Scientist: The target is an SRPBCC domain-containing protein from Sphingorhabdus, or possibly one domain of it: MKISTEVLITASLSKVWGALVDFPRYRSWHPLVEIEGTAKEGADVEYYYRSNSEAPSGMSMTARITKLEPVREMVLEFGVRGFANIEERYLLLREGTHVRLVHSANLKGLLPFIGARLFRKRLIEKFQLPIDRLSHHLASKKQLPRSARKS

The starting minibinder is: SPLGSLVNFLVGLMTDDDPEERYHDHKEMYGAARDVLEHMKLSPEQRRNLEATIAFFEEAIAEYERENAQ

Predicted structure:
Amino acid sequence: MKISTEVLITASLSKVWGALVDFPRYRSWHPLVEIEGTAKEGADVEYYYRSNSEAPSGMSMTARITKLEPVREMVLEFGVRGFANIEERYLLLREGTHVRLVHSANLKGLLPFIGARLFRKRLIEKFQLPIDRLSHHLASKKQLPRSARKS
Amino acid sequence: SPLGSLVNFLVGLMTDDDPEERYHDHKEMYGAARDVLEHMKLSPEQRRNLEATIAFFEEAIAEYERENAQ
Repeated sequence: MKISTEVLITASLSKVWGALVDFPRYRSWHPLVEIEGTAKEGADVEYYYRSNSEAPSGMSMTARITKLEPVREMVLEFGVRGFANIEERYLLLREGTHVRLVHSANLKGLLPFIGARLFRKRLIEKFQLPIDRLSHHLASKKQLPRSARKS
Repeated sequence: SPLGSLVNFLVGLMTDDDPEERYHDHKEMYGAARDVLEHMKLSPEQRRNLEATIAFFEEAIAEYERENAQ
């Protein structure tokens, strides 16, 4: 099963990319996950689902960064052989004065087959939420004329 | 375990954040998982993983029911 969400962000490509690969700062914008490790192609990273912070080591998954093209694309892959595989993708596209951030996944296997058929809309909403939060986060950091600046 | 972390992550993404709605979601997923276990041909590894996933739902359902029987 494939899902895709997107958002337009008023920020430079380098600012959007910088936020995506700055794993220690995910707490400031990403409501669902944290990542520990180095943003490097071929690296294994620890992927944490935030809803169970009392047992982070028991709730982590090892993900692999299978593609990392600076200022363009990051792909992470995780799963359990023969049961579920998730390929998660962030893609940046310049669109006029904005950046289009595409957040997508390809979900394969028995567990996604059981659950994703039932709850596709909710899964899409949970993929949309982080990138909407990132858009708002980066917009609040934008320098504005002093008379228009928020306090 | 890798399987437990994956099940927790994917089930968390697919279910409601509200505890009562999540309880109903868990019951619906439990029923679907039971139907797959009973009606589909599975490898031994797939069967073991699905049985562990069913146990996850059973525990989540039972925990909610214990907490709300008071």

Every structure and binding outcome here is a computer prediction, not a measurement.

The first trial makes p.Phe9Met and p.Met29Leu in the binder. What happens?

Colleague: Predicted affinity rises, making this the current lead. In helix 1, Met9 keeps phenylalanine's contacts with target Tyr47, Tyr49, Met61 and Phe78, but loses Val33. In helix 2, Leu29 still meets target Phe119. Flexible methionine may fit the aromatic patch more easily, though either mutation could be responsible.

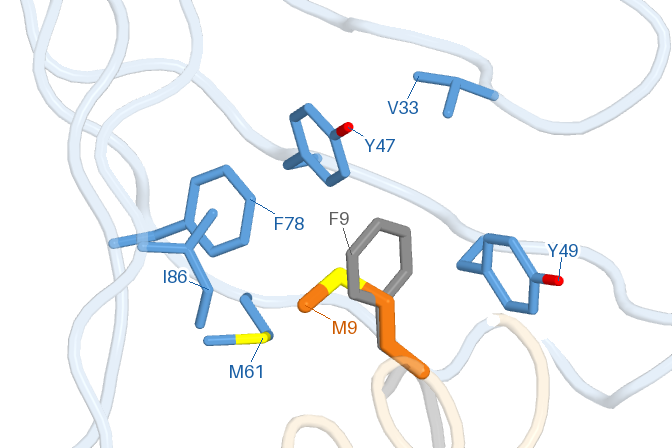
Binder p.Phe9Met near target Tyr47, Tyr49, Met61 and Phe78, with the old side chain gray, the new one orange and target residues blue. Throughout, dashed lines are the polar contacts of just the one model drawn; the text goes by what most predictions agree on, which may be fewer bonds.

Scientist: What about p.Leu13Phe, in helix 1?

Colleague: It scores about level with the current lead and is set aside. Leucine touches target Tyr49 and Lys126; phenylalanine keeps Tyr49 and trades Lys126 for Leu32, Leu123 and Phe127. The ring fits, but its hydrophobic contacts bring no evident gain.

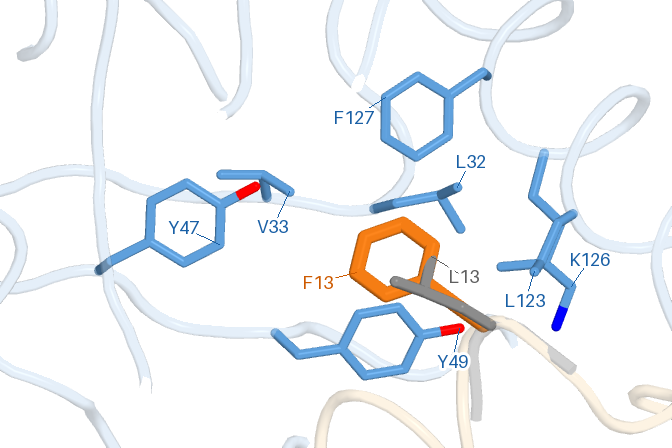
Binder p.Leu13Phe near target Leu32, Tyr49, Leu123 and Phe127.

Scientist: And p.Thr53Lys, in helix 3?

Colleague: The design is far less likely to bind, by the model, and is dropped. Thr53 only grazes target Phe83 and Leu111, and with lysine no reliable binding arrangement emerges. A long, charged side chain plausibly suits that greasy spot poorly.

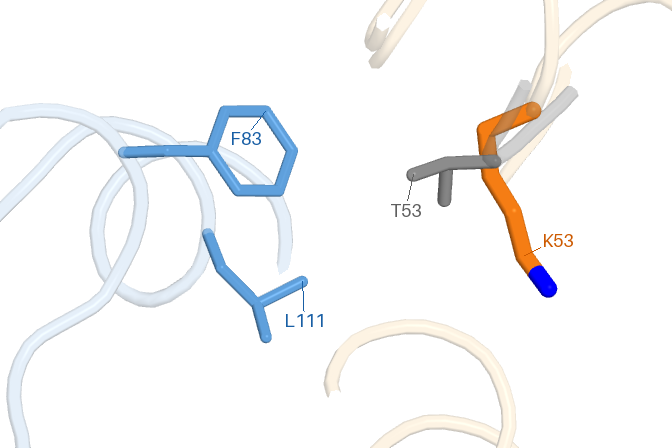
Binder p.Thr53Lys near target Phe83 and Leu111.

Scientist: How do p.Leu10Asn, p.Arg22Gln and p.Leu50Val fare together?

Colleague: The modelled interaction gets much weaker, so none stays. Leu10 lies against target Ile86, Leu111 and Pro112, whereas polar asparagine keeps only Leu111. Val50 loses target Leu110, and Gln22 loses a marginal touch on target Asn52. Lost hydrophobic packing is the likely cost, though the mutations aren't separated.

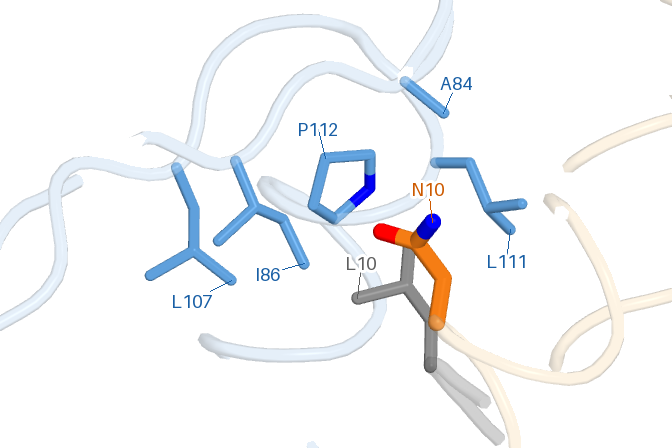
Binder p.Leu10Asn near target Ile86, Leu111 and Pro112.

Scientist: What does p.Leu3Phe do, early in helix 1?

Colleague: Predicted affinity holds steady, and leucine stays. The ring keeps target Phe83 and adds Val80, while binder Met14 picks up target Leu111. Leucine apparently serves this patch well enough.

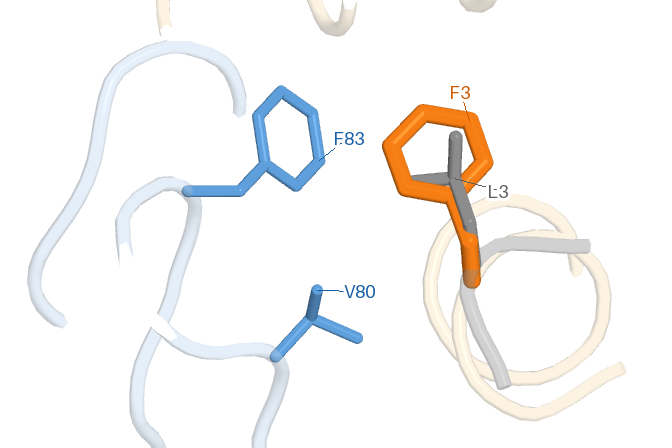
Binder p.Leu3Phe near target Val80 and Phe83.

Scientist: Next come p.Gly12Leu and p.Arg22His.

Colleague: The pair underperforms in silico and is discarded. Gly12 makes backbone hydrogen bonds to target Tyr49 and Lys126; leucine keeps the Lys126 bond but rests against Tyr49 instead. His22 finds no lasting partner. Binder Leu10 and Leu13 also lose contacts, so bulk at 12 may unsettle the helix's fit.

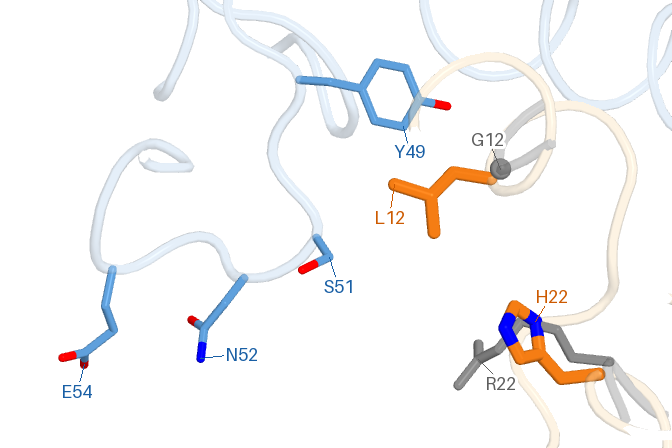
Binder p.Gly12Leu and p.Arg22His near target Tyr49, Ser51, Asn52 and Glu54.

Scientist: What about p.Leu3Asn, p.Leu10Val and p.Leu42Arg?

Colleague: That scores below the current lead, which stands. Asn3 merely brushes target Val80 and Phe83, and the shorter Val10 loses target Ile86 and Pro112. Loop residue Arg42 gains contact with target Leu110, and binder Leu6 and Val7 reach target Phe83, but these gains seemingly can't replace the helix 1 leucines.

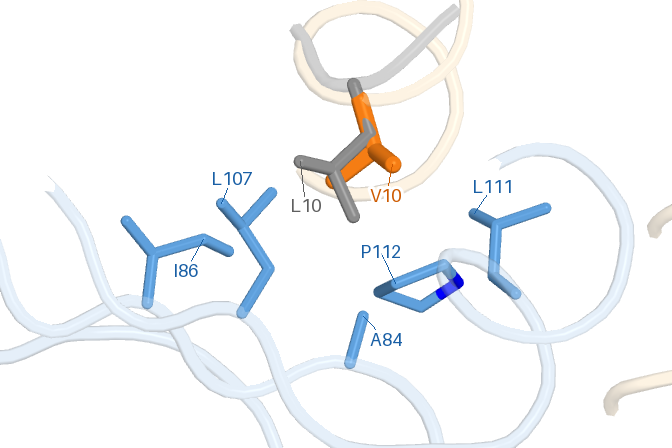
Binder p.Leu10Val near target Ile86, Leu111 and Pro112.

Scientist: And p.Leu13Ala with p.Glu28Gln?

Colleague: The modelled interaction is essentially unchanged, and neither is kept. Ala13 retains target Tyr49 but loses Lys126, while Gln28 in helix 2 settles closer to target Phe119. Unless the effects cancel, position 13 needs little bulk.

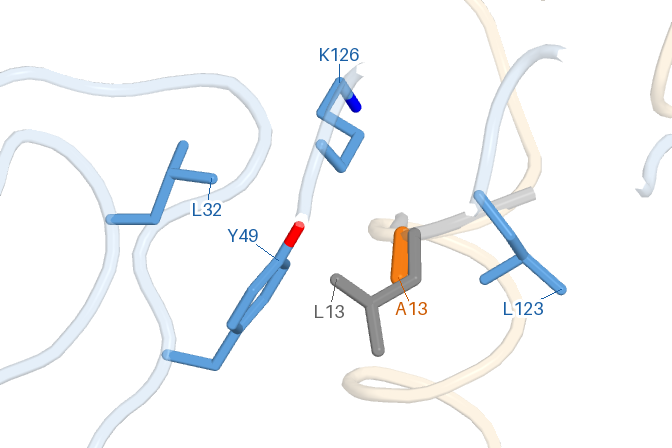
Binder p.Leu13Ala near target Tyr49 and Lys126.

Scientist: How about p.Leu13Tyr, p.Met14Pro and p.Glu28Ala?

Colleague: Predicted affinity falls sharply, and all are rejected. Met14 sits against target Gly115, Phe119 and Leu123; proline ends up by Leu32, Arg50 and Ser51 instead. Tyr13 loses target Tyr49, Ala28 meets target Leu118, and binder Met9 and Leu10 shed hydrophobic contacts. Proline, lacking a backbone NH, may distort the end of helix 1, but it isn't tested alone.

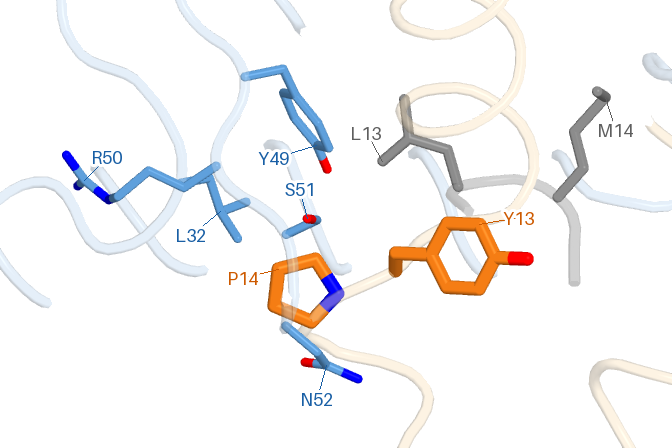
Binder p.Met14Pro and p.Leu13Tyr near target Leu32, Tyr49, Arg50 and Ser51, with the old binder overlaid on the new pose.

Scientist: What follows from p.Ser5Asp, p.Asp25Thr and p.Glu28Ala?

Colleague: A much weaker modelled interaction, so the current lead remains. Asp5 loses serine's hydrogen bond to the target's Ser60 backbone. Thr25 still touches target Phe119, as does Ala28, but cannot form aspartate's salt bridge with target Arg122. Binder Glu21 takes up that bridge, while Asp17 loses its own with target Lys126. These polar losses probably contribute.

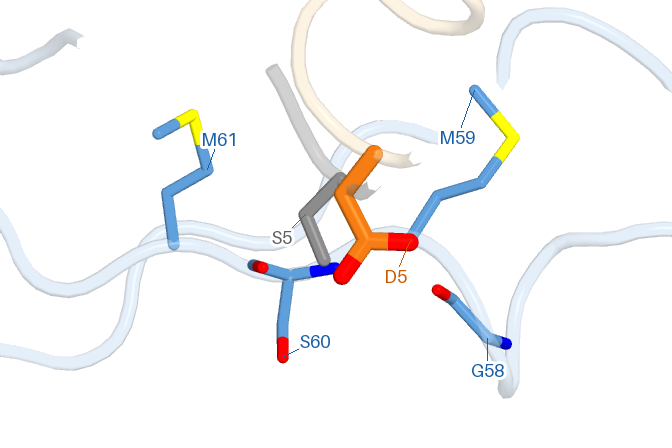
Binder p.Ser5Asp near target Gly58, Ser60 and Met61.

Scientist: And p.Leu13Gln, p.Met14Leu and p.Leu29Glu?

Colleague: They underperform badly in silico and are dropped. The binder shifts: Gln13 leaves target Tyr49 for a backbone hydrogen bond with Ser51, and Leu14 leaves the Phe119 patch for Leu32 and Lys126. Glu29 puts a charge against target Leu118 and Phe119, probably a poor match, although the shift obscures individual effects.

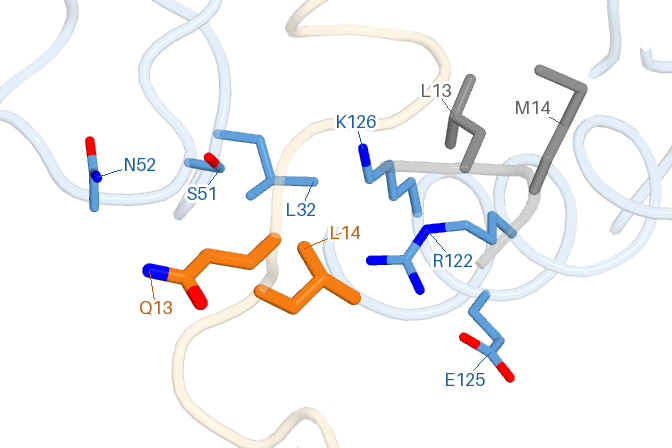
Binder p.Met14Leu and p.Leu13Gln near target Leu32, Ser51 and Lys126, with the old binder overlaid on the new pose.

Scientist: What about p.Arg22Lys alone, in helix 2?

Colleague: Predicted binding hardly moves, and arginine stays. It only skims target Asn52, and lysine, also positive, makes no consistent contact. This position seems peripheral.

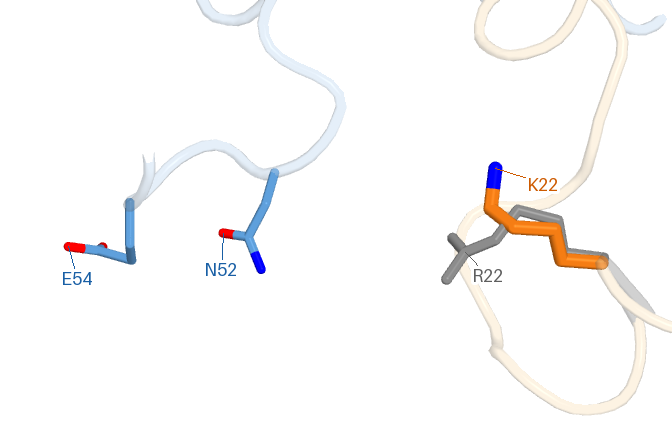
Binder p.Arg22Lys near target Asn52 and Glu54.

Scientist: How do p.Asn8Lys, p.Asp16Ser and p.Leu29Phe do?

Colleague: They score above the current lead and carry forward. Phe29 extends leucine's contact with target Phe119 to Leu111, Ile114 and Gly115. Lys8 meets target Met59, while Ser16 gives up a loop salt bridge with target Arg122. Fuller coverage of the hydrophobic helix face is a plausible reason, though Phe29 isn't isolated.

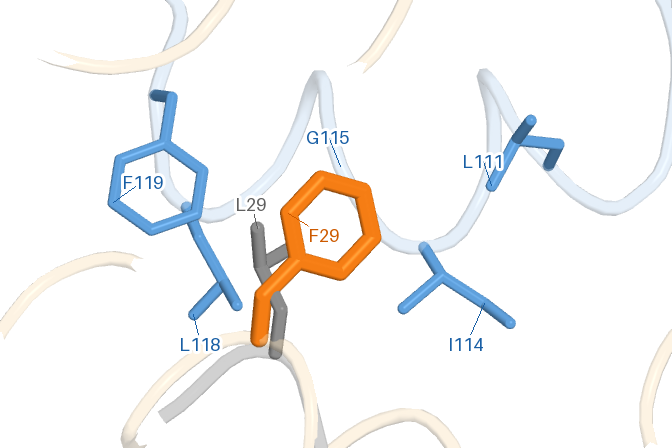
Binder p.Leu29Phe near target Leu111, Ile114, Gly115 and Phe119.

Scientist: And p.Pro2Tyr, at the start of helix 1?

Colleague: The modelled interaction gets stronger, giving a new current lead. Proline scarcely reaches target Met61 and Val80. Tyrosine lies against both, plus Thr62 and Gly79, and hydrogen-bonds to the backbones of those last two. A ring with a hydroxyl appears to suit this strand edge, even though binder Ser5 loses its hydrogen bond and Lys8 its Met59 contact.

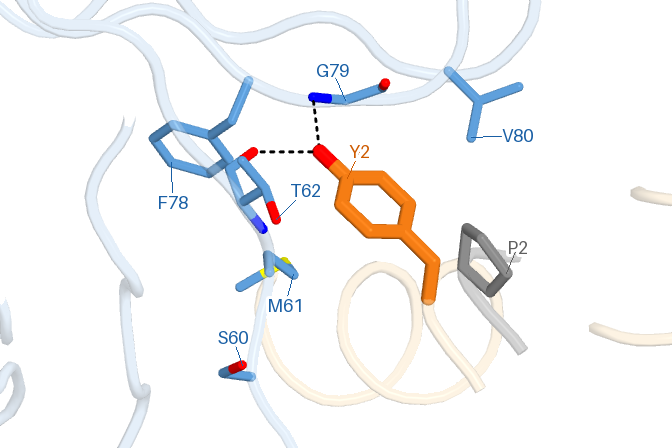
Binder p.Pro2Tyr near target Met61, Thr62, Gly79 and Val80.

Scientist: What about p.Met14Phe with p.Asn49Gly?

Colleague: The pair outperforms the current lead in silico and replaces it. Phe14 keeps methionine's contacts with target Pro112, Gly115 and Phe119, and adds Met1 and Leu123. In helix 3, Gly49 largely releases target Phe83, which binder Val7 now meets, while binder Val36 and Gln46 gain target Leu110. Better filling at 14 or extra room at 49 could explain it.

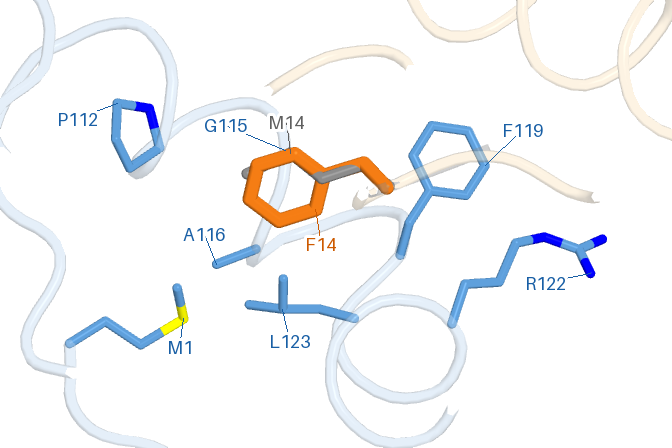
Binder p.Met14Phe near target Met1, Pro112, Gly115, Phe119 and Leu123.

Scientist: What does p.Phe56Tyr do, in helix 3?

Colleague: It scores much the same and isn't adopted. Neither ring makes sustained contact with the target, so the added hydroxyl has no evident partner there.

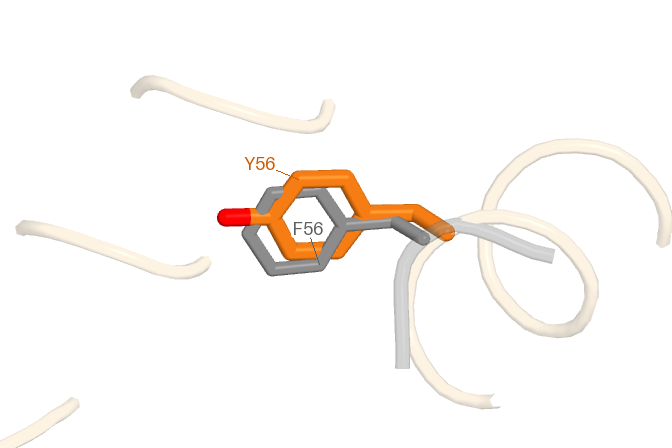
Binder p.Phe56Tyr, with no target residue close enough to draw.

Scientist: And p.Glu45Gln, in the same helix?

Colleague: Predicted affinity stays level, so glutamate remains. Both side chains touch target Val80, although binder Gln46 loses target Leu110. The charge seems unimportant here.

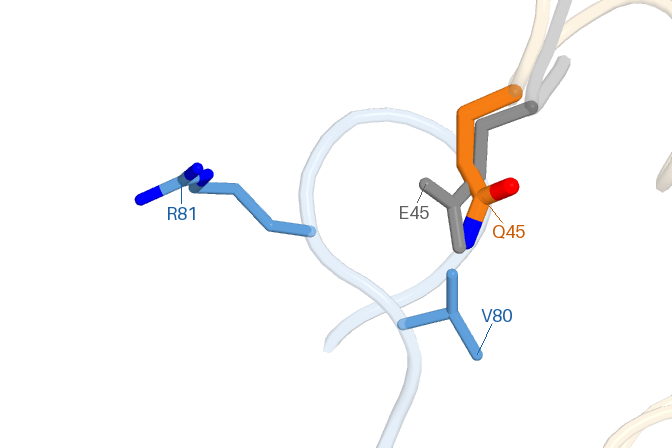
Binder p.Glu45Gln near target Val80 and Arg81.

Scientist: How does p.Leu13Trp fare?

Colleague: It is about as likely to bind, by the model, and leucine stays. Tryptophan keeps target Tyr49 and Leu123 and reaches Phe78, Ile86, Leu107 and Phe127. The contacts don't explain the lack of gain, but it echoes phenylalanine here.

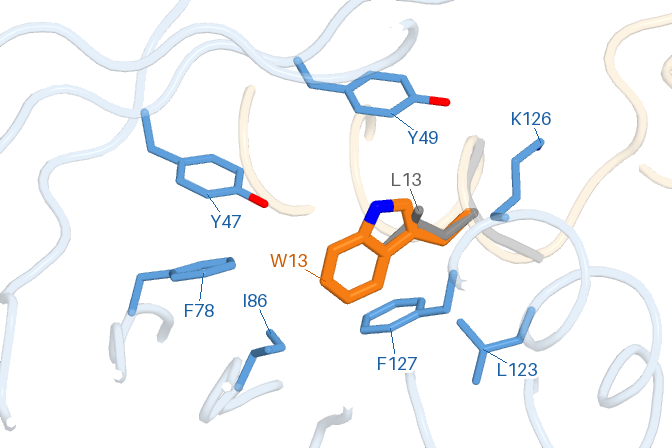
Binder p.Leu13Trp near target Tyr49, Phe78, Ile86, Leu123 and Phe127.

Scientist: And p.Gly12Asn with p.Thr15Ile?

Colleague: Predicted affinity falls, and neither is kept. Both positions retain their backbone hydrogen bonds to target Lys126. Asn12 adds contact with target Tyr49, and loop residue Ile15 with target Phe119, but binder Asp25 loses packing against target Arg122. As with Leu12, crowding is possible, though neither glycine replacement comes alone.

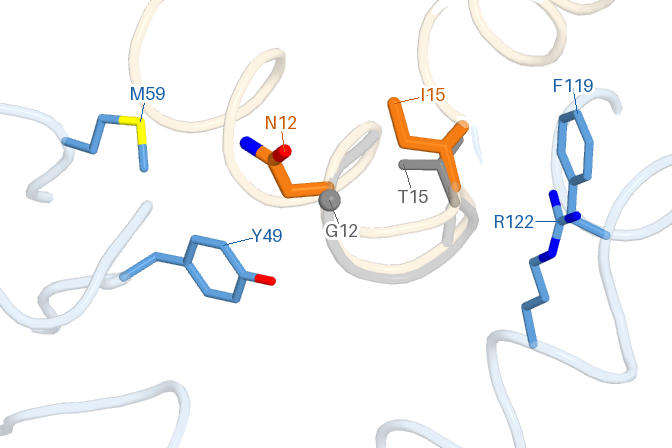
Binder p.Gly12Asn and p.Thr15Ile near target Tyr49, Met59, Phe119 and Arg122.

Scientist: Which design comes out best overall?

Colleague: The current lead, which scores far above the start with a confidently predicted interface. It carries p.Pro2Tyr, p.Asn8Lys, p.Phe9Met, p.Met14Phe, p.Asp16Ser, p.Met29Phe and p.Asn49Gly: SYLGSLVKMLVGLFTSDDPEERYHDHKEFYGAARDVLEHMKLSPEQRRGLEATIAFFEEAIAEYERENAQ

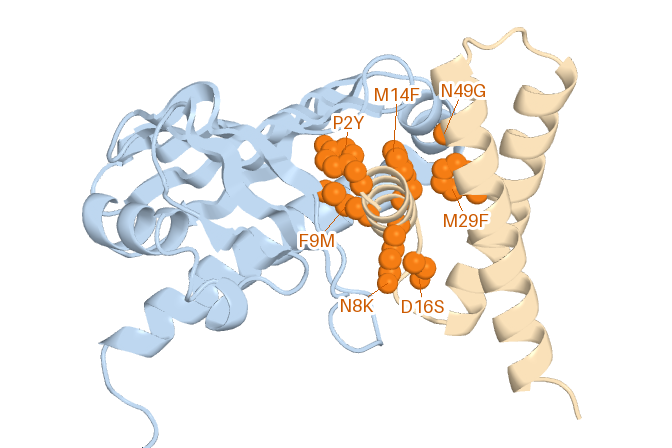
The final complex, with the target pale blue, the binder pale orange and side chains that differ from the start as orange spheres.

Scientist: So what does this target want from a binder?

Colleague: The predictions favor a hydrophobic helix 1 with polar anchors. Binder Tyr2, the only gain traced to a single mutation, offers packing and hydrogen bonds at target Thr62 and Gly79. Leu3 and Leu6 cover target Phe83, Met9 meets the aromatic patch around Tyr47, and Leu10 reaches Ile86 and Leu111. The best design also sets aromatic rings at 14 and 29 against target Gly115 and Phe119.

On the polar side, the predictions favor keeping binder Asp17 paired with target Lys126, Asp25 with target Arg122, serine at 5 and glycine at 12. Extra bulk at 3 or 13 brings no predicted gain.

The clearest thing to avoid is lysine at 53. Smaller or polar residues at 3 and 10, proline at 14 and glutamate at 29 also look unfavorable in the model, though that evidence comes only from combined mutations.